Fitting a minibinder to a TnsA endonuclease domain

How can a small protein grip a surface where exposed backbone, aromatic rings and charges lie side by side? Each polar group it covers gives up water and needs a new partner, while each ring needs a matching shape. That is the problem posed by this site on a TnsA endonuclease N-terminal domain-containing protein from Burkholderiaceae.

Target sequence: MNNKYDAGDRVFAGQGKSHRPVRRVVRPTGAAFRGRFPSTKSDRPVSFESLLERDALLLFEFSPGVAAYREQPLFTFYRHGDRMRKYTPDFEVTFVDAGTRLIEVKPDYKLRDTEEVDRLTCLAEHFQRLGTDFQVLSETEIRRSPCLLGNLRL

Starting binder, 64 residues: MLEKIQMRLAEKGEPIEFRKDIAEEIRREIAKVKPEESVNVVIRVLEKHGLNSDVEKVKRVFFQ

The two are predicted to dock like this:
Amino acid sequence: MNNKYDAGDRVFAGQGKSHRPVRRVVRPTGAAFRGRFPSTKSDRPVSFESLLERDALLLFEFSPGVAAYREQPLFTFYRHGDRMRKYTPDFEVTFVDAGTRLIEVKPDYKLRDTEEVDRLTCLAEHFQRLGTDFQVLSETEIRRSPCLLGNLRL
Amino acid sequence: MLEKIQMRLAEKGEPIEFRKDIAEEIRREIAKVKPEESVNVVIRVLEKHGLNSDVEKVKRVFFQ
């Protein structure tokens, strides 16, 4: 819902003369679901920018196979159609006895958007070529394995 | 700027995954030098962190 209110597209707006664009959103600060999640698997609280992301952090925290996790671990540029686009994954998860996986958290309605699915497919191919494990973690996956389950698998 | 360097790398088929902490270090070090030294800064920081495959990507794109 509130992706339009997030500052994602406004990263470049910082190049304006003023550092203070007008911000009037239904949930600019009060309804924005940003915060820090206390974690025993991280050396600092982990930031989240939506309730779905917070629920994903609960999944990582209570998955026995997850040793550590962190937000926004890197950036890269990937080819999408004829364009190069910048990308930062939502999280990185490190598994016990295994390597790491980059995670993109996505509401279910976005996974019904063919343009978004095409973009995510390009990302998956990009990371496959780099040898990096990458997973789109859906709202259904996050919320069907609610509490205890570390259903996040290697 | 680091993002310009990364975009050039990706355009040439040599994308790099810049880890957040390494990217922050690179940005700090780039700010200390003239713009023409930025690629050398990237290489030095990547070498410091043992990221040899990434170093080779940068060299292939900017020093060929």

Every structure and binding outcome here is a computed prediction, not a measurement. Each design adds mutations to the template, meaning the best binder so far, and is ranked against it.

Q: Does the K20R/D21E design show enhanced predicted affinity over the starting template?

A: Yes, enhanced in the model. Binder Arg20 keeps the lysine's backbone hydrogen bond with target Pro73 and adds bonds to the backbone of target Glu71 and Gln72. Binder Asp21 has no stable partner, whereas the longer Glu21 forms a salt bridge with target Arg70, which may also offset the nearby charge of Arg20. The credit cannot be divided, and both mutations enter the template.

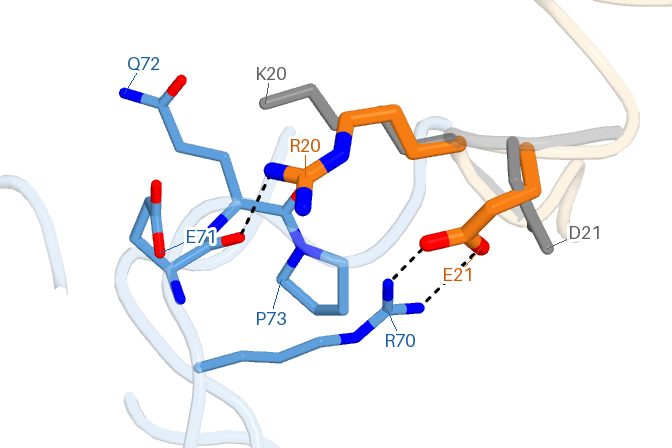
K20R/D21E beside target Arg70, Glu71, Gln72 and Pro73, with old side chains gray, new ones orange and target residues blue. These views use one predicted model apiece and draw its polar contacts as dashes; the discussion ignores those that don't recur across predictions.

Q: What does R19P do to binding?

A: It is predicted to impair binding severely. In the binder's loop, Arg19 forms a salt bridge with target Glu92, despite lying near target Arg70. With proline, no reliable bound arrangement emerges. Losing the charge and constraining the backbone could both contribute.

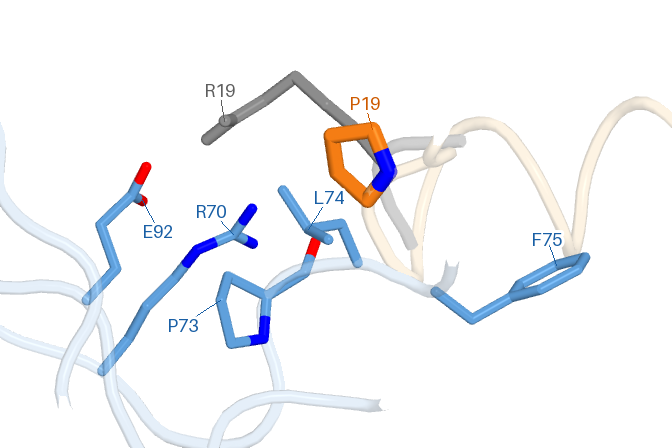
R19P laid onto the template's pose, with target Arg70, Leu74 and Glu92.

Q: Before I put A10W on the order sheet, does it hurt binding?

A: Yes, predicted binding suffers greatly. Ala10, in the binder's first helix, rests against target Phe77, and the tryptophan design cannot be placed with confidence. A space suited to a methyl group probably cannot take an indole ring.

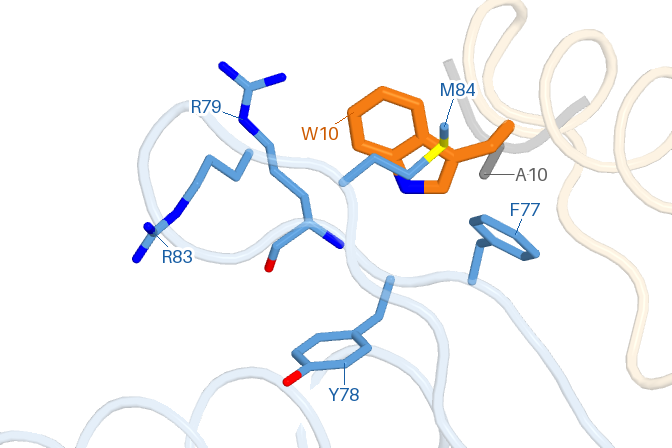
A10W with target Phe77, Tyr78, Arg79 and Met84.

Q: What's the verdict on R19G?

A: Unfavourable, with far weaker predicted binding. Binder Gly19 only grazes target Pro73 and Leu74, and the salt bridge to target Glu92 is gone. Since flexible glycine and rigid proline both fare badly, the missing arginine side chain is the likely common cause.

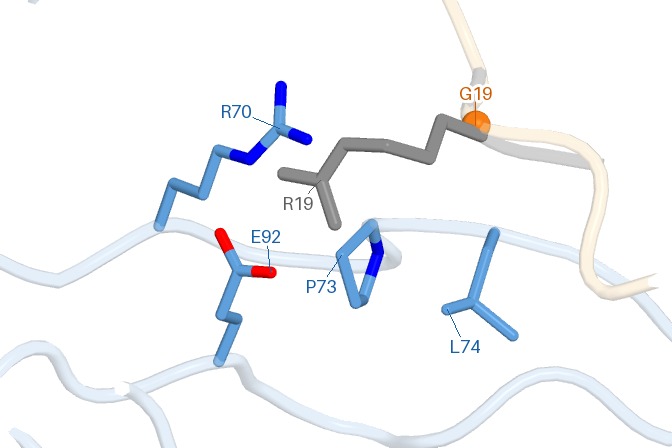
R19G with target Arg70, Pro73, Leu74 and Glu92.

Q: Is binding increased, decreased or unchanged by R27F?

A: Essentially unchanged in the model. Arg27, in the binder's second helix, sits near the like charge of target Lys86. Phenylalanine removes that pairing but finds no lasting contact, which suggests that any repulsion here costs little. The template keeps Arg27.

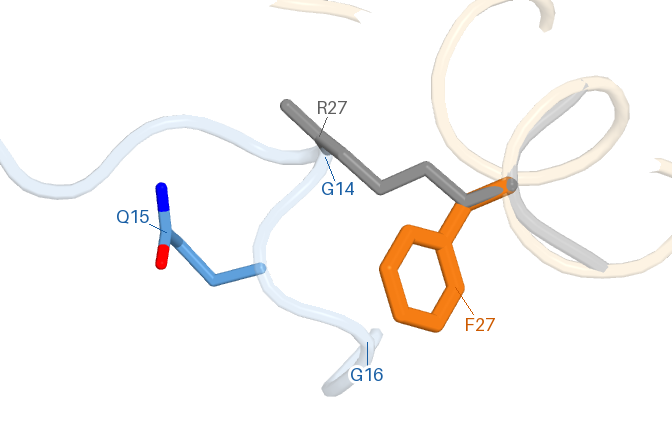
R27F with target Gly14, Gln15 and Gly16, the old binder laid onto the new pose.

Q: Is binding better after E17D/R20V, or not?

A: It is not; the prediction is worse. Binder Glu17 lies against target Leu74, Phe127, Leu130 and Thr132, hydrogen bonding to that threonine. The shorter Asp17 keeps Leu74 but bonds to target Thr76 and His126 instead. Binder Val20 touches target Pro73 and keeps the backbone bond there, but lacks the arginine's bonds to target Glu71 and Gln72. Binder Ile16 also loses its bond to target Thr76, and binder Phe18 its packing against target Phe75. Either mutation could be responsible.

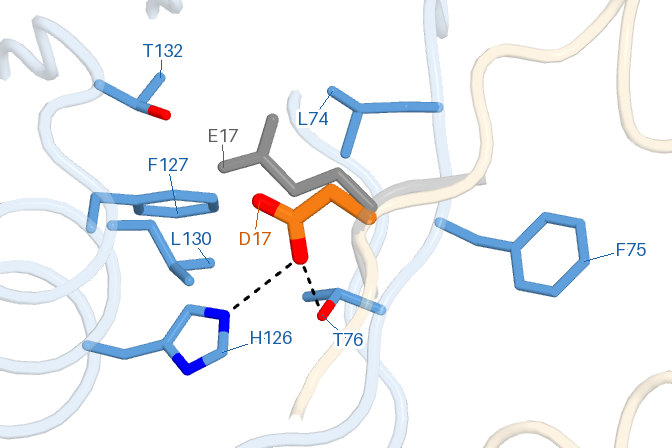
E17D with target Leu74, Thr76, His126, Phe127, Leu130 and Thr132.

Q: Does the E21Q design show enhanced predicted affinity over the template?

A: No, the modelled affinity is greatly diminished. Glutamine has nearly the shape of binder Glu21 but cannot form its salt bridge with target Arg70, and no dependable complex results. The negative charge therefore seems important in this template.

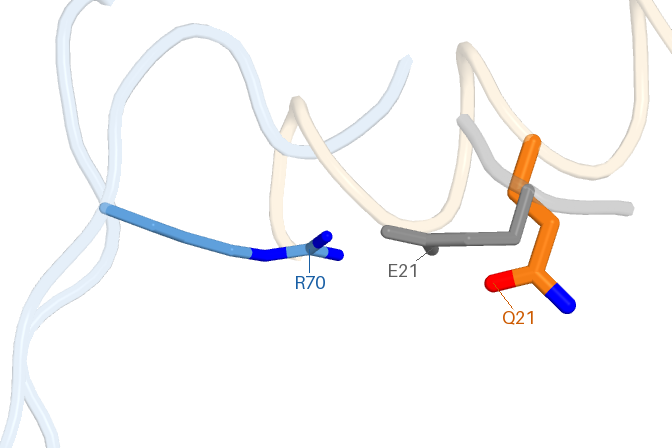
E21Q laid onto the template's pose, beside target Arg70.

Q: How does A10M affect binding?

A: It impairs predicted binding. Binder Met10 keeps the alanine's contact with target Phe77 and also reaches target Tyr78 and Met84, so touching more surface does not guarantee a better fit. Taken with the tryptophan design, this suggests that the helix needs a small residue here to sit close.

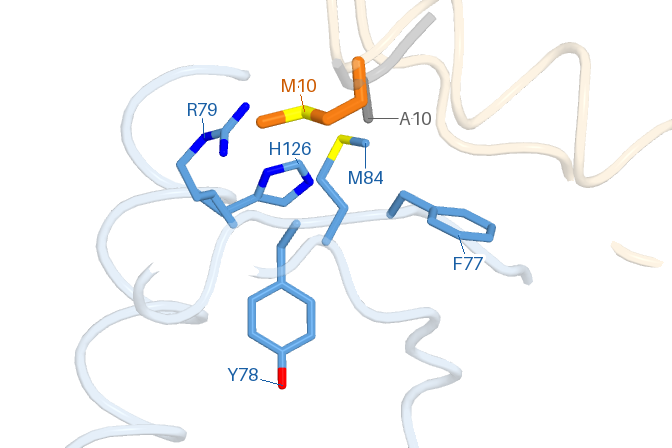
A10M with target Phe77, Tyr78 and Met84.

Q: Before I order E11N, does it hurt binding to the target?

A: Yes, binding is expected to suffer badly. Glu11, in the binder's first helix, only brushes target Arg79 and Met84, yet the asparagine design has no convincing placement. Such light contacts do not explain the result. Lost attraction to Arg79, or asparagine's poorer fit in helices, may contribute.

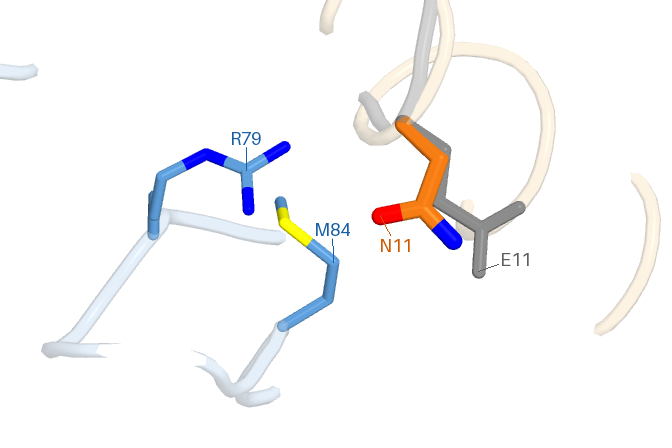
E11N laid onto the template's pose, with target Arg79 and Met84.

Q: What's the verdict on P15Q/F18V?

A: Unfavourable, with much weaker computed binding. In the binder's loop, Gln15 keeps the proline's contact with target His126, reaches target Leu130 and hydrogen bonds to target Arg129. Binder Val18 retains the backbone bond and packing with target Phe75, but binder Ala23 loses touch with that ring. Giving up proline's stiffness or phenylalanine's bulk may loosen the loop, though neither is tested alone.

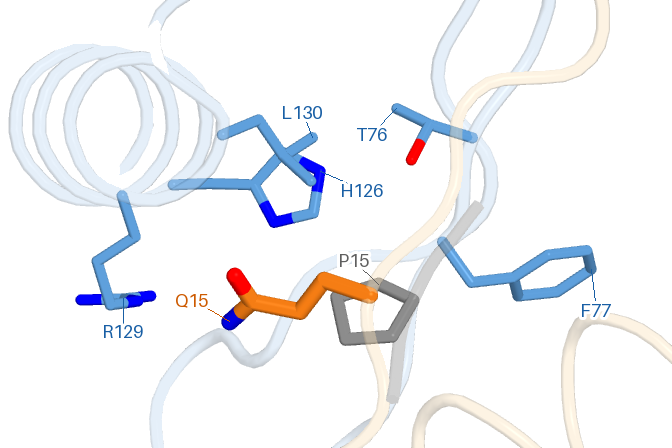
P15Q with target His126, Arg129 and Leu130.

Q: Would you class binding after E17H as increased, decreased or unchanged?

A: Sharply decreased, by prediction. Binder His17 still touches target Leu74 and Thr132, but loses the glutamate's hydrogen bond to Thr132 and its contact with target Phe127 and Leu130. The bond from binder Ile16 to target Thr76 goes too. As with aspartate, the replacement seems unable to copy glutamate's reach.

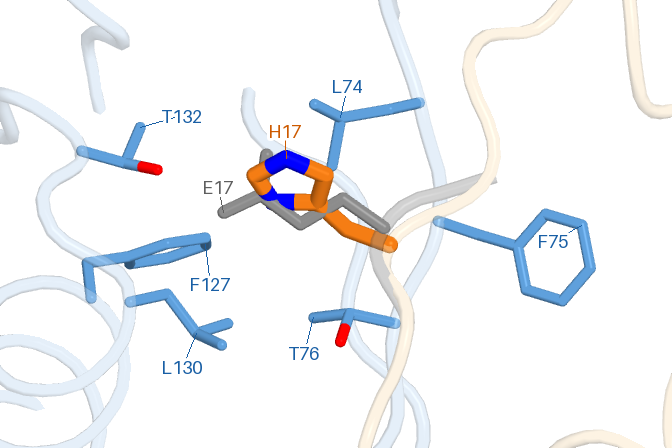
E17H with target Leu74, Thr76, Phe127, Leu130 and Thr132.

Q: Is binding better after M7E, or not?

A: No, it is predicted to be far worse. Met7, in the binder's first helix, leans on target Phe77, and with glutamate the model finds no trustworthy binding position. A carboxylate is costly to strip of water, and an aromatic ring probably offers little in return.

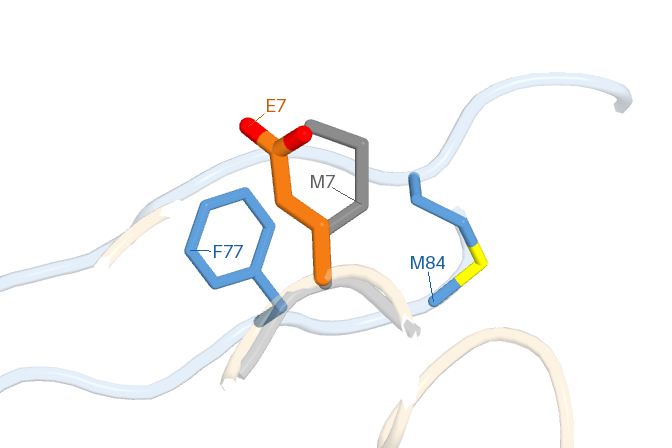
M7E laid onto the template's pose, with target Phe77 and Met84.

Q: Does the F18Y design show enhanced predicted affinity over the template?

A: Yes, computed affinity is enhanced. Like the phenylalanine, binder Tyr18 lies against target Phe75 and shares a backbone hydrogen bond with it. The added hydroxyl has no evident target partner, so the contacts leave the gain unexplained. Tyr18 joins the template.

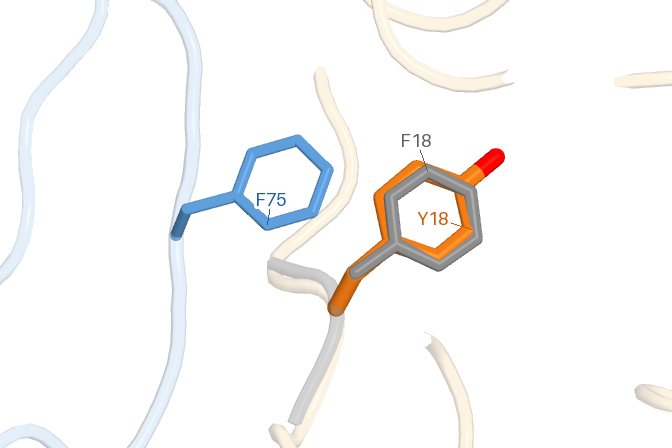
F18Y beside target Phe75.

Q: What does E11Y/E17K do to binding?

A: It greatly impairs modelled binding, and the binder sits differently. Binder Lys17 keeps none of the glutamate's contacts around target Thr132. Binder position 11 leaves target Arg79 and Met84, and its tyrosine meets target Leu59, Ser63, Val66 and Phe95, with a backbone bond to target Gly65. These new contacts belong to a lower-ranked arrangement, and neither mutation can be blamed alone.

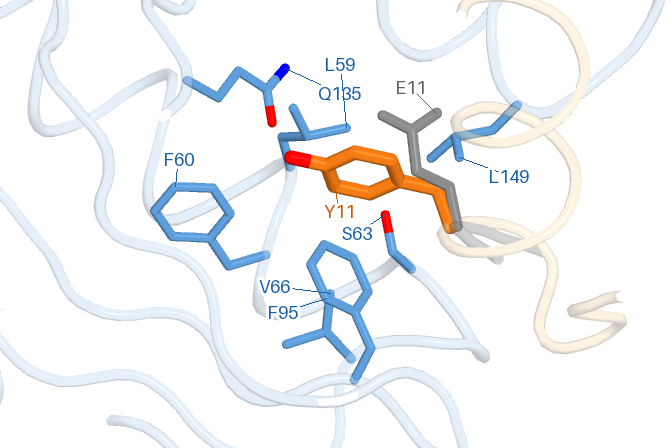
E11Y with target Leu59, Ser63, Val66 and Phe95, the old binder laid onto the new pose.

Q: Before I16W goes on the order sheet, does it hurt binding?

A: Yes, predicted binding suffers heavily. Trp16 in the binder's loop keeps the isoleucine's backbone hydrogen bond to target Thr76. Binder Gln6 even gains packing against Thr76 and a bond to the backbone of target Phe75. The contacts do not account for the drop; perhaps the large ring disturbs the binder's own fold.

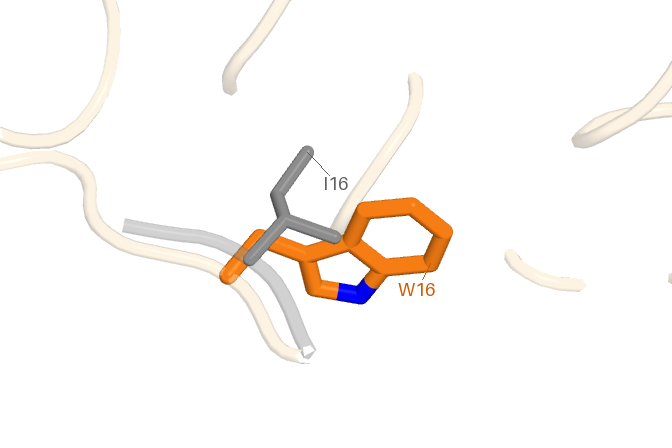
I16W, with no target residue close enough to be drawn.

Q: What's the verdict on Q6A?

A: Favourable: predicted binding improves greatly. In the template's first helix, Gln6 lies against target Phe75 and Phe77 and hydrogen bonds to target Thr76. Alanine gives up that bond but still touches both rings, while binder Glu3 loses contact with Phe75. A methyl group may fit more snugly and avoid the cost of burying an amide. Ala6 enters the template.

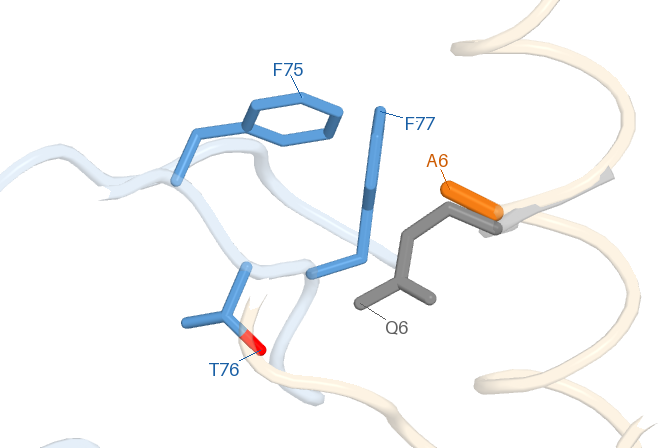
Q6A with target Phe75, Thr76 and Phe77.

Q: Is binding increased, decreased or unchanged by L2H?

A: About unchanged, by prediction. Near the start of the binder's first helix, His2 rests on target Phe75 just as Leu2 does, so this contact appears to tolerate a more polar side chain. The template keeps Leu2.

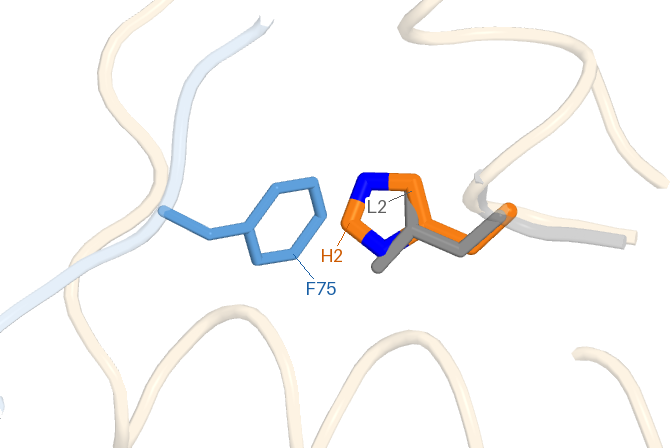
L2H beside target Phe75.

Q: Is binding better after A6W/K57F, or not?

A: No, it is far worse in the model. Binder Trp6 still touches target Phe75 and Phe77, but the binder shifts: its Leu2 comes away from Phe75, and its Glu3 stops packing against target Phe77 and Lys86. In the binder's fourth helix, Lys57 skims target Leu130, whereas Phe57 has no consistent partner. Crowding at position 6 would fit alanine's advantage over glutamine, although K57F may share the blame.

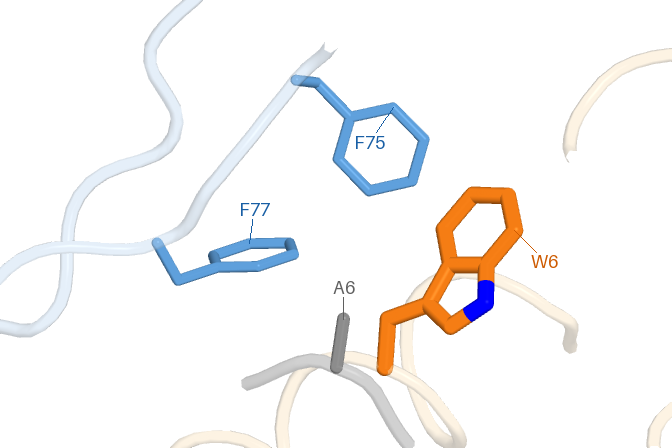
A6W with target Phe75 and Phe77.

The best design of the series carries Q6A/F18Y/K20R/D21E. It ranks far above the start in predicted binding, and its interface is modelled with confidence.

Final sequence: MLEKIAMRLAEKGEPIEYRREIAEEIRREIAKVKPEESVNVVIRVLEKHGLNSDVEKVKRVFFQ

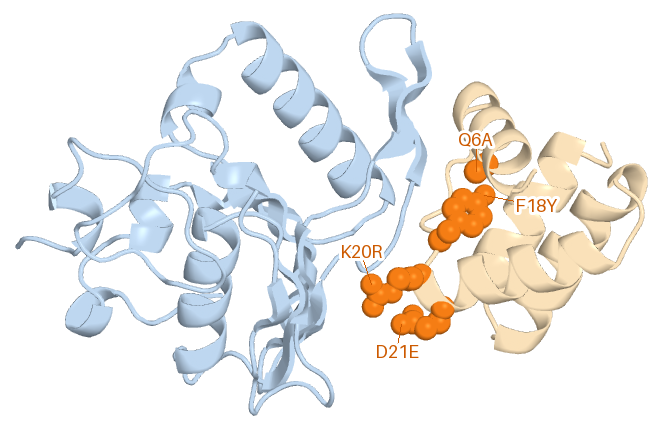
The whole final complex, with the target pale blue, the binder pale orange and side chains that differ from the start as orange spheres.

What, then, does this target want? Over its Phe75 and Phe77, the predictions favour a close-fitting helix, with small alanines at binder positions 6 and 10 and nonpolar Met7 between them. On either side, binder Glu3 pairs with target Lys86 and binder Glu11 rests on target Met84.

Along the target's Pro73 to Thr76, they favour backbone hydrogen bonds from binder positions 16, 18 and 20, with tyrosine preferred at 18. Binder position 17 does best as glutamate, long enough to lie across target Leu74, Phe127 and Leu130 and bond to Thr132. They also favour matched charges, binder Arg19 with target Glu92 and binder Glu21 with target Arg70, alongside an Arg20 that reaches the target's backbone.

Binder positions 2 and 27 tolerate the replacements tried. The predictions argue against bulk at binder positions 10, 16 and probably 6, a negative charge at 7, replacing Glu11 or Glu17, changing Pro15 and the ring at 18 together, and giving up the salt bridge at either 19 or 21.